Engineer: The target is a peptidase M1 leukotriene A4 hydrolase/aminopeptidase C-terminal domain-containing protein from Mesangiospermae.

Target sequence: MANEFKLGRMPGEDEVADWRGQEWELYLENLPKPIEPSQVVELNSRFRLAESKDYDVKVTFLLLAIASNCKDYLGEVERTLKEVGRKKYLVALYRALVEGNGNEEEKILAKQVFAAARETYHPIVQGGIETILNKHC

Starting nanobody, numbered sequentially along the chain: QVQLVESGGGLVQPGGSLRLSCVASGFSIIFYGINWFRQAPGKEREFVAGVSLFGGRAYYADSVKGRFTVSRDDAKNTVYLQMNSLKPEDTGVYYCKRGGLLYTDDLWGQGTQVTVSS

Here is the predicted structure of the unmutated complex.
Amino acid sequence: MANEFKLGRMPGEDEVADWRGQEWELYLENLPKPIEPSQVVELNSRFRLAESKDYDVKVTFLLLAIASNCKDYLGEVERTLKEVGRKKYLVALYRALVEGNGNEEEKILAKQVFAAARETYHPIVQGGIETILNKHC
Amino acid sequence: QVQLVESGGGLVQPGGSLRLSCVASGFSIIFYGINWFRQAPGKEREFVAGVSLFGGRAYYADSVKGRFTVSRDDAKNTVYLQMNSLKPEDTGVYYCKRGGLLYTDDLWGQGTQVTVSS
Repeated sequence: MANEFKLGRMPGEDEVADWRGQEWELYLENLPKPIEPSQVVELNSRFRLAESKDYDVKVTFLLLAIASNCKDYLGEVERTLKEVGRKKYLVALYRALVEGNGNEEEKILAKQVFAAARETYHPIVQGGIETILNKHC
Repeated sequence: QVQLVESGGGLVQPGGSLRLSCVASGFSIIFYGINWFRQAPGKEREFVAGVSLFGGRAYYADSVKGRFTVSRDDAKNTVYLQMNSLKPEDTGVYYCKRGGLLYTDDLWGQGTQVTVSS
């Protein structure tokens, strides 16, 4: 399945009909990364992953987009960082933005969003994110 | 330096049990998905069991549901696969894999052999 994705094949609608959140997460986590940015966009156009109400799925998709240098979803990444309060999502997204393949735009975004949103985060989470930003920025 | 090392494989009779360990070095498992795969001779690697990065529940291939259990010990940086009620068709090399959600960091262990035979 994941190797076929590099060859331009998407999962079929029949194939995903019974997929729940964890199937989507495992599929996305095991894709050969990076994939082409156009493939990220196609996944979302077919399956609406960036609009999922299941944040485990949504954040996993956004991580894929960041890992694949697909800038189309940086606005949704920013919005998500300002909406969620859970450490697991925040740490994963901030790490992806600053530990990526040296993309300065993403590092700048991470610093700007943290400065704007830090007071909405739990103090323990603030400290964890500060450590990530100071180490990589 | 960054690696996964599996252990705990061996020869066991049908109906027996084994516990596999996957020890990570050079990174913390709490930031990655760590999953188990296996490969029988002449076949492709297949997913066995794992936990997604965010999901918190283990997911199992249908062929192992009810018999295998995945667990983690974050303090020991180790993932486990408890395999019960083993069958000859469970024979193969078992690998752990770190998923590369943060980009190109896919990582496989070297594998450990499990043989279920009389």

Analyst: Every structure and binding effect here is a prediction, and none of these binders has been made or tested.

Engineer: The first design changes the nanobody by Tyr32Phe, Leu53Gly, Phe54Tyr and Arg57Gln. What happens?

Analyst: In CDR2, Phe54 sits against target Asp56, Val59, Thr60, Leu63, Lys88, Tyr89 and Ala92, and Leu53's backbone hydrogen-bonds to target Glu29. Tyr32 and Arg57 only graze the target. The design is predicted to bind far worse, with no reliable pose, so the start remains the current lead. A hydroxyl may fit poorly in Phe54's largely nonpolar site, or glycine may loosen the loop.

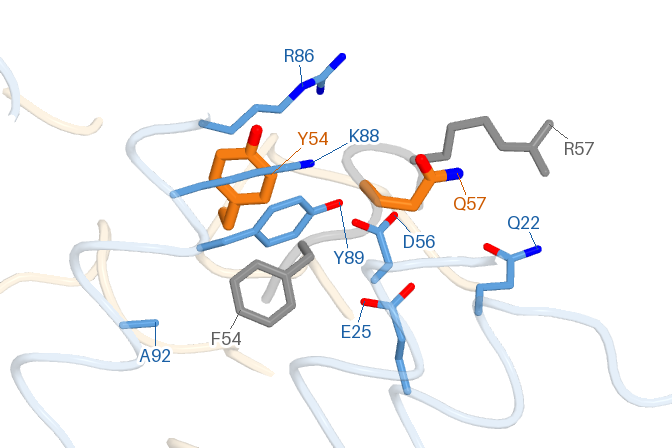
Phe54Tyr and Arg57Gln are overlaid on the earlier pose near target Gln22, Lys88 and Tyr89, with old side chains gray, new ones orange and target residues blue. These views use one predicted model apiece and draw its polar contacts as dashes; the discussion ignores those that don't recur across predictions.

Engineer: What about Tyr103Leu in CDR3?

Analyst: Tyr103 brushes target Lys33, Ala67, Glu99 and Asn101. Predicted binding stays about the same, so the mutation is not kept. Leucine rests on target Lys33 and Pro34, and binder Asp106 gains a salt bridge to that lysine. The aromatic ring appears dispensable.

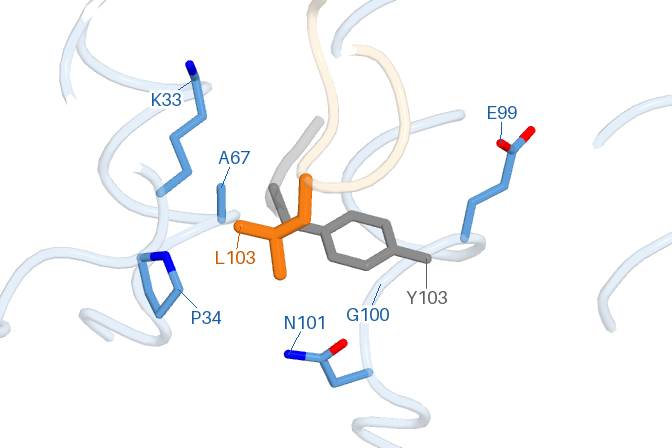
Tyr103Leu is shown with target Lys33, Pro34 and Asn101.

Engineer: And Leu101Phe?

Analyst: Leu101, in CDR3, lies against target Glu29, Lys33, Thr60 and Leu63. With phenylalanine, the nanobody is predicted to bind better, and this becomes the current lead. The ring keeps those contacts except Lys33, which now pairs with binder Asp106, while binder Leu102 reaches target Glu99. A broader nonpolar side chain probably fills the space between the target's helices more fully.

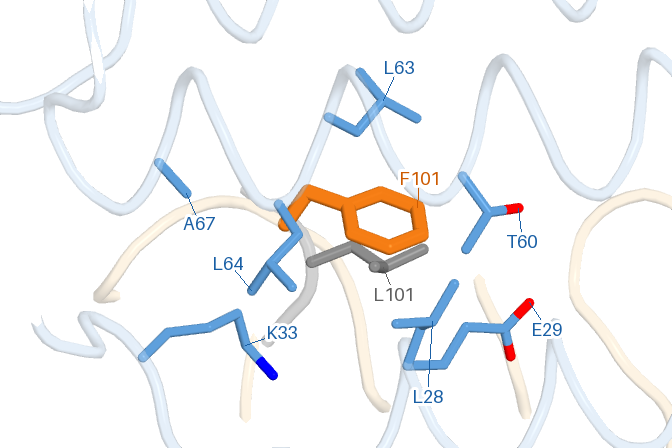
Leu101Phe is shown with target Glu29, Thr60 and Leu63.

Engineer: How do Val51Ile, Gly56Leu, Gly100Lys and Tyr103Val fare?

Analyst: Binder Gly100 hydrogen-bonds through its backbone to target Lys33, which Tyr103 also contacts, along with target Asn101. Val51 hardly reaches the target, and Gly56 has no lasting contact. This design is predicted to bind much worse and is dropped. No dependable pose emerges. Lysine at 100 would put bulk and like charge beside target Lys33, though any of the four could contribute.

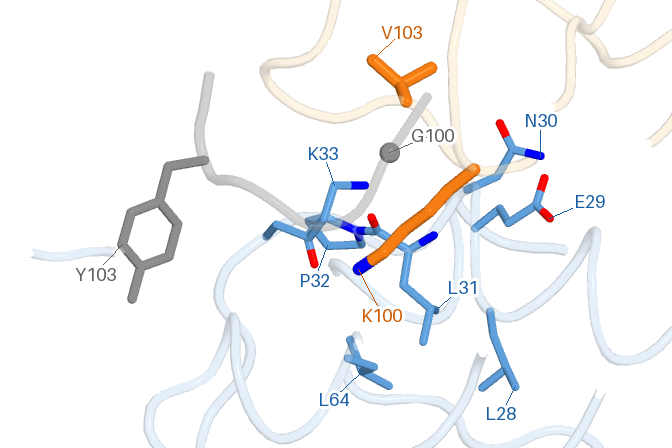
Tyr103Val and Gly100Lys are overlaid on the earlier pose near target Asn30, Pro32 and Lys33.

Engineer: What comes of Leu53Phe, Gly55Asn and Asp105Tyr?

Analyst: The backbones of Leu53 and Gly55 hydrogen-bond to target Glu29 and Glu25, respectively, and Asp105 forms a salt bridge with target Arg95. The lead stays, since this combination is predicted to bind far worse. Its placement is uncertain. One possibility is that the CDR2 turn needs glycine's backbone freedom at 55 to meet Glu25.

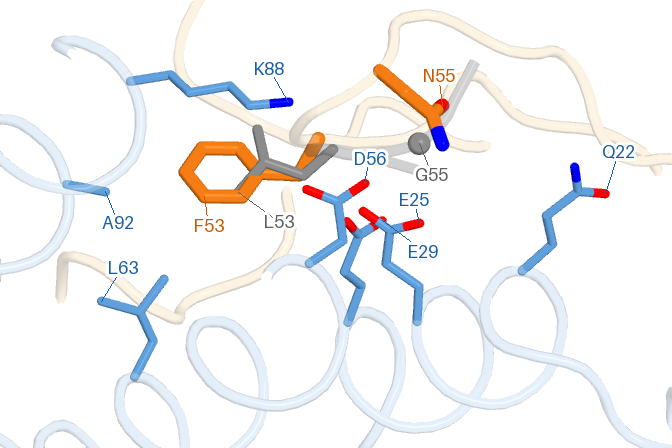
Leu53Phe and Gly55Asn are shown with target Glu25, Glu29 and Leu63.

Engineer: Next come Phe31Glu, Ser52Thr and Phe54Leu.

Analyst: Phe31, in CDR1, grazes target Val91. Ser52 hydrogen-bonds to target Glu25 and touches Leu26, while Phe54 occupies the site around target Val59 and Tyr89. Together the mutations are predicted to bind better, giving a new lead. Thr52 preserves the hydroxyl and its bond. Leu54 still contacts target Asp56, Val59, Thr60 and Tyr89 and keeps a backbone bond to Lys88, while Glu31 has no steady partner. The contacts do not explain the gain, but position 54 evidently need not be aromatic.

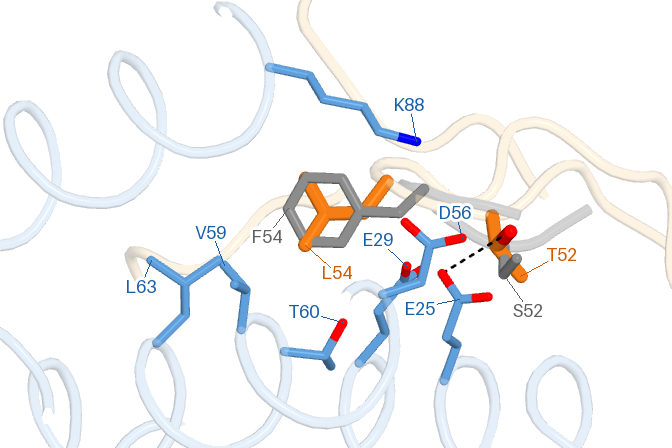
Phe54Leu and Ser52Thr are shown with target Glu25, Val59 and Lys88.

Engineer: What do Leu53Lys, Leu54Lys, Tyr59Glu and Phe101Asp do?

Analyst: Leu53's backbone meets target Glu29, Leu54 and Phe101 flank target Thr60, and Tyr59 covers target Leu26. The design is predicted to bind far worse and is set aside. It has no trustworthy pose. Burying charges on nonpolar surface likely costs too much lost hydration, and Asp101 would also face target Glu29.

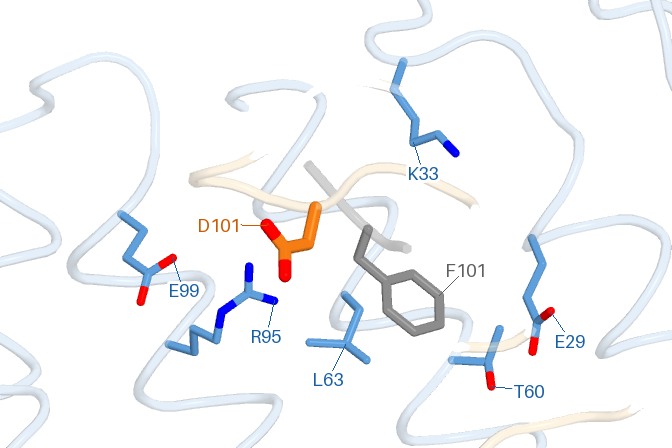
Phe101Asp is overlaid on the earlier pose near target Glu29, Thr60 and Leu63.

Engineer: And Ala58Ser with Phe101Tyr and Leu102Asn?

Analyst: Ala58 skims target Gln22, Phe101 contacts target Glu29, Thr60 and Leu63, and Leu102 leans on target Glu99. Predicted binding is essentially unchanged, and so is the lead. Tyr101 retains only Leu63, and binder Asp105 loses its salt bridge. However, Asn102 hydrogen-bonds to Glu99, and binder Arg57 and Lys97 engage target Glu25 and Asn30. Polar gains may offset the losses.

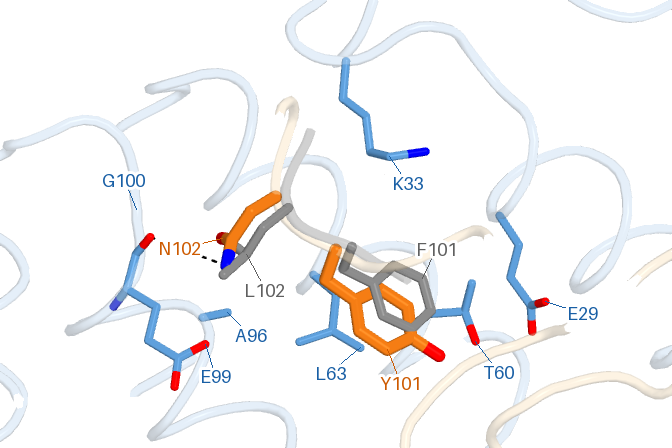
Phe101Tyr and Leu102Asn are shown with target Leu63, Glu99 and Gly100.

Engineer: How about Leu53Phe, Gly99Val, Leu102Phe and Tyr103Pro?

Analyst: Leu53 has its backbone bond to target Glu29, and Gly99 has no steady contact. Leu102 rests on target Glu99, and Tyr103 grazes target Lys33 and Asn101. This design is predicted to bind better and takes over as the current lead.

Phe53 keeps the bond and adds target Leu63 and Ala92. Phe102 covers target Ala67, Ala96 and Gly100, Pro103 meets Lys33, and Val99 brushes Glu29 and Asn30. Binder Glu31 replaces Asp105 as the partner of target Arg95, and binder Asn35 bonds to target Asn30. Small target side chains plausibly leave room for the rings, though no single mutation can be credited. Phe53 is tolerated here, which shifts suspicion for the earlier loss toward Gly55Asn or Asp105Tyr.

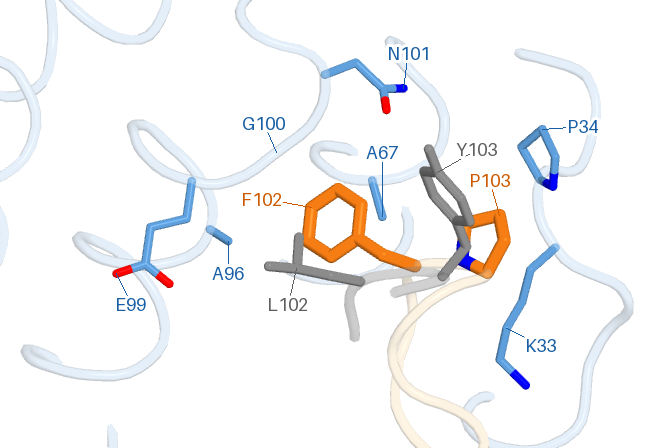
Leu102Phe and Tyr103Pro are shown with target Lys33, Ala67 and Ala96.

Engineer: What happens with Ile34Met and Thr104Arg?

Analyst: Neither Ile34 in CDR1 nor Thr104 in CDR3 touches the target consistently. The pair is predicted to bind better, and both are carried forward. Arg104 hydrogen-bonds to the backbone of target Glu99 and Gly100, at a helix end where exposed carbonyls suit a positive side chain. That is the likelier cause, although Met34, still out of contact, could act indirectly.

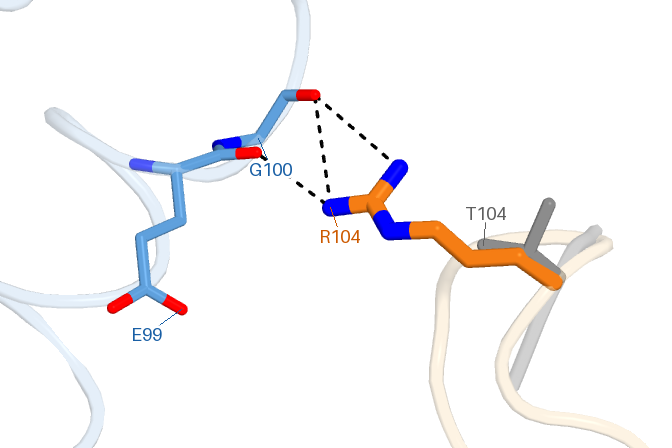
Thr104Arg is shown with target Glu99 and Gly100.

Engineer: And Asn35Trp, Thr52Ile, Tyr59Phe and Lys97Ile?

Analyst: Asn35 and Thr52 hydrogen-bond to target Asn30 and Glu25. Tyr59 lies on target Met1, Glu23 and Leu26, and Lys97 sits near the like charge of target Lys33. The prediction is for much worse binding, so the lead holds. No clear pose forms. Losing the polar groups at 35 and 52 may outweigh any relief from repulsion, and tryptophan may not fit.

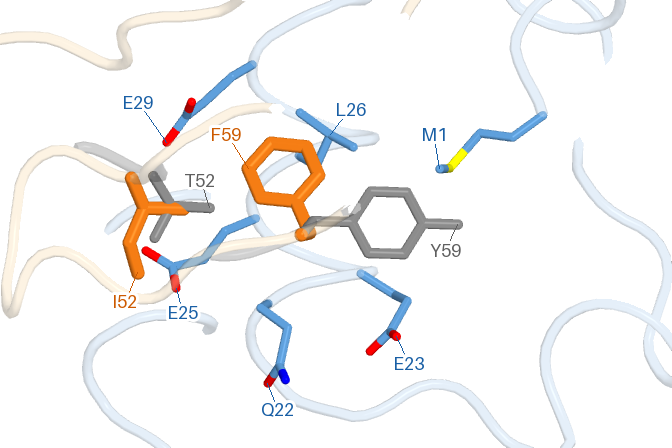
Tyr59Phe and Thr52Ile are overlaid on the earlier pose near target Glu23, Glu25 and Leu26.

Engineer: What about Phe101Tyr with Phe102Tyr?

Analyst: Phe101 contacts target Glu29, Thr60, Leu63 and Leu64, and Phe102 covers target Ala67 and Gly100. With the two hydroxyls added, the design is predicted to bind far worse and is discarded. Tyr102 keeps its contacts, but Tyr101 again holds only Leu63. Binder Gly100 loses its bond to target Lys33, and Leu54 leaves target Tyr89. The hydroxyl at 101 may displace the ring, this time without the polar gains seen alongside Asn102.

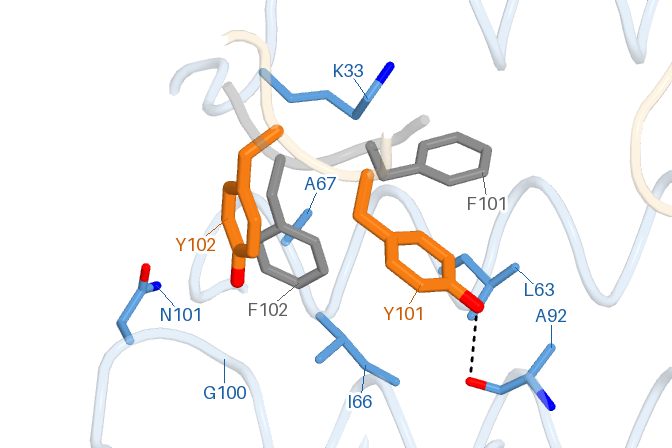
Phe101Tyr and Phe102Tyr are shown with target Leu63, Ala67 and Gly100.

Engineer: How do Thr52Asp, Arg57Pro, Pro103Gln and Arg104Ser turn out?

Analyst: Thr52 bonds to target Glu25, and Arg57 forms salt bridges with target Glu25, Asp54 and Asp56. Pro103 touches target Lys33, while Arg104 holds the helix end. This set is predicted to bind much worse, leaving the lead in place. The pose is unresolved. Asp52 would likely repel Glu25, and proline could distort CDR2, but the effects cannot be separated.

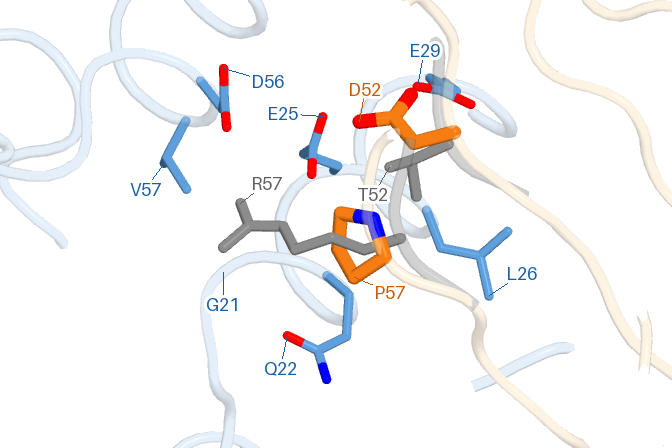
Arg57Pro and Thr52Asp are overlaid on the earlier pose near target Gln22, Glu25 and Asp56.

Engineer: And Ala58Asn alone?

Analyst: Ala58 makes only glancing contact with target Gln22. The design is predicted to bind about equally well and is not adopted. Asparagine makes the same faint contact, apparently finding no partner for its amide.

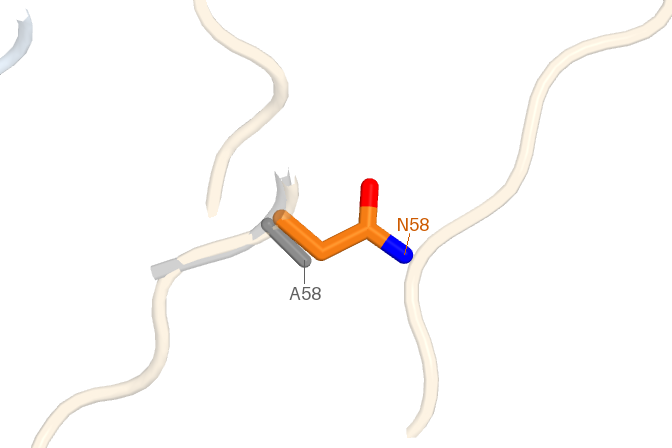
Ala58Asn is shown, with no target residue close enough to draw.

Engineer: What about Ala58Trp?

Analyst: This replaces the same alanine on the fringe of target Gln22. It is predicted to bind far worse, so alanine stays. Trp58 finds no steady contact. Binder Arg57 and Lys97 gain contacts, but Phe53 loses target Leu63 and Ala92, and Thr52 loses Gln22. Since asparagine is tolerated, the much larger ring probably acts indirectly by shifting CDR2.

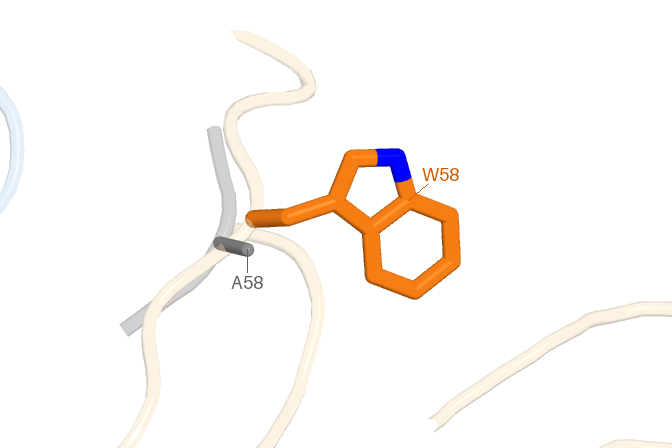
Ala58Trp is shown, with no target residue in drawing range.

Engineer: What follows from Thr52Tyr, Val99Ser, Pro103Gln and Asp106Trp?

Analyst: Thr52 bonds to target Glu25, Val99 rests on target Glu29, and Pro103 and Asp106 both engage target Lys33, the latter by a salt bridge. Predicted binding is far worse, and the lead is retained. No convincing pose appears. Tyrosine may be too large at 52, though the other three mutations could also matter.

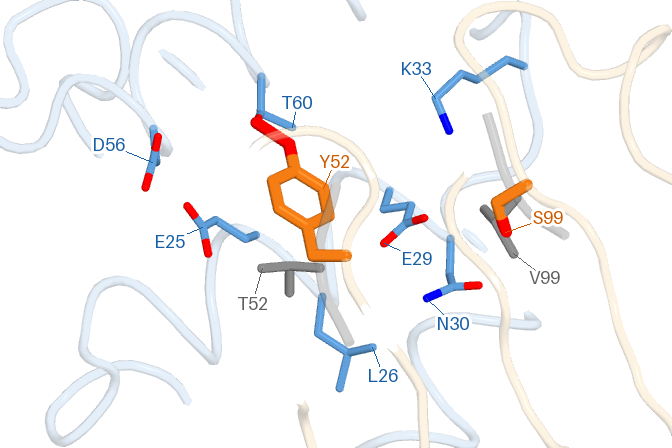
Thr52Tyr and Val99Ser are shown with target Glu25, Leu26 and Glu29.

Engineer: And Arg57Gly with Asp106Ser?

Analyst: Arg57 pairs with target Glu25, Asp54 and Asp56, and Asp106 with target Lys33. The design is predicted to bind about the same, so the lead stands. Gly57 only skims target Gln22 and Ser106 loses contact, while Pro103 gains target Pro34 and binder Lys97 no longer crowds Lys33. The salt bridges may contribute little overall, perhaps because water competes for those charges.

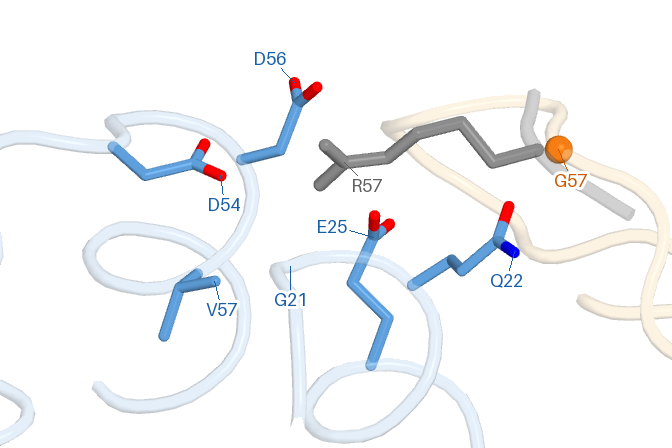
Arg57Gly is shown with target Glu25, Asp54 and Asp56.

Engineer: Which design is best overall?

Analyst: The current lead, carrying Phe31Glu, Ile34Met, Ser52Thr, Leu53Phe, Phe54Leu, Gly99Val, Leu101Phe, Leu102Phe, Tyr103Pro and Thr104Arg. It is predicted to bind far better than the start, with a confidently modelled interface.

Final sequence: QVQLVESGGGLVQPGGSLRLSCVASGFSIIEYGMNWFRQAPGKEREFVAGVTFLGGRAYYADSVKGRFTVSRDDAKNTVYLQMNSLKPEDTGVYYCKRVGFFPRDDLWGQGTQVTVSS

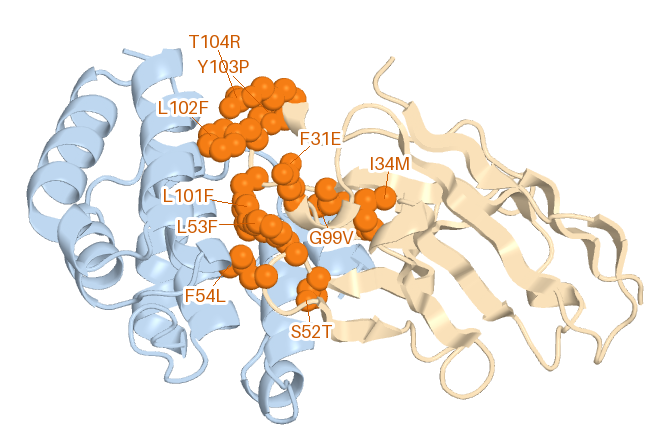
The whole final complex shows the target in pale blue, the binder in pale orange and side chains that differ from the start as orange spheres.

Engineer: So what does this target want from a binder?

Analyst: The predictions favor nonpolar CDR2 and CDR3 side chains against its helices. That means phenylalanine at binder positions 53 and 101 around target Leu63, leucine at 54 by target Val59 and Tyr89, and phenylalanine at 102 over target Ala67 and Gly100. Binder Phe47 and Tyr59 cover target Leu26. Of the gains, only Phe101 is isolated by a single mutation.

Around that core, they favor a small hydroxyl side chain at 52 for target Glu25, asparagine at 35 for target Asn30 and arginine at 104 for the helix end. Glycines at binder 55 and 100 supply backbone bonds to target Glu25 and Lys33. The salt bridges from binder Arg57 and Asp106 appear optional.

The predictions argue against tryptophan at 58. Less certainly, because these come in combinations, they also disfavor charges in the nonpolar core, tyrosine at 101, and bulky or acidic side chains at 52.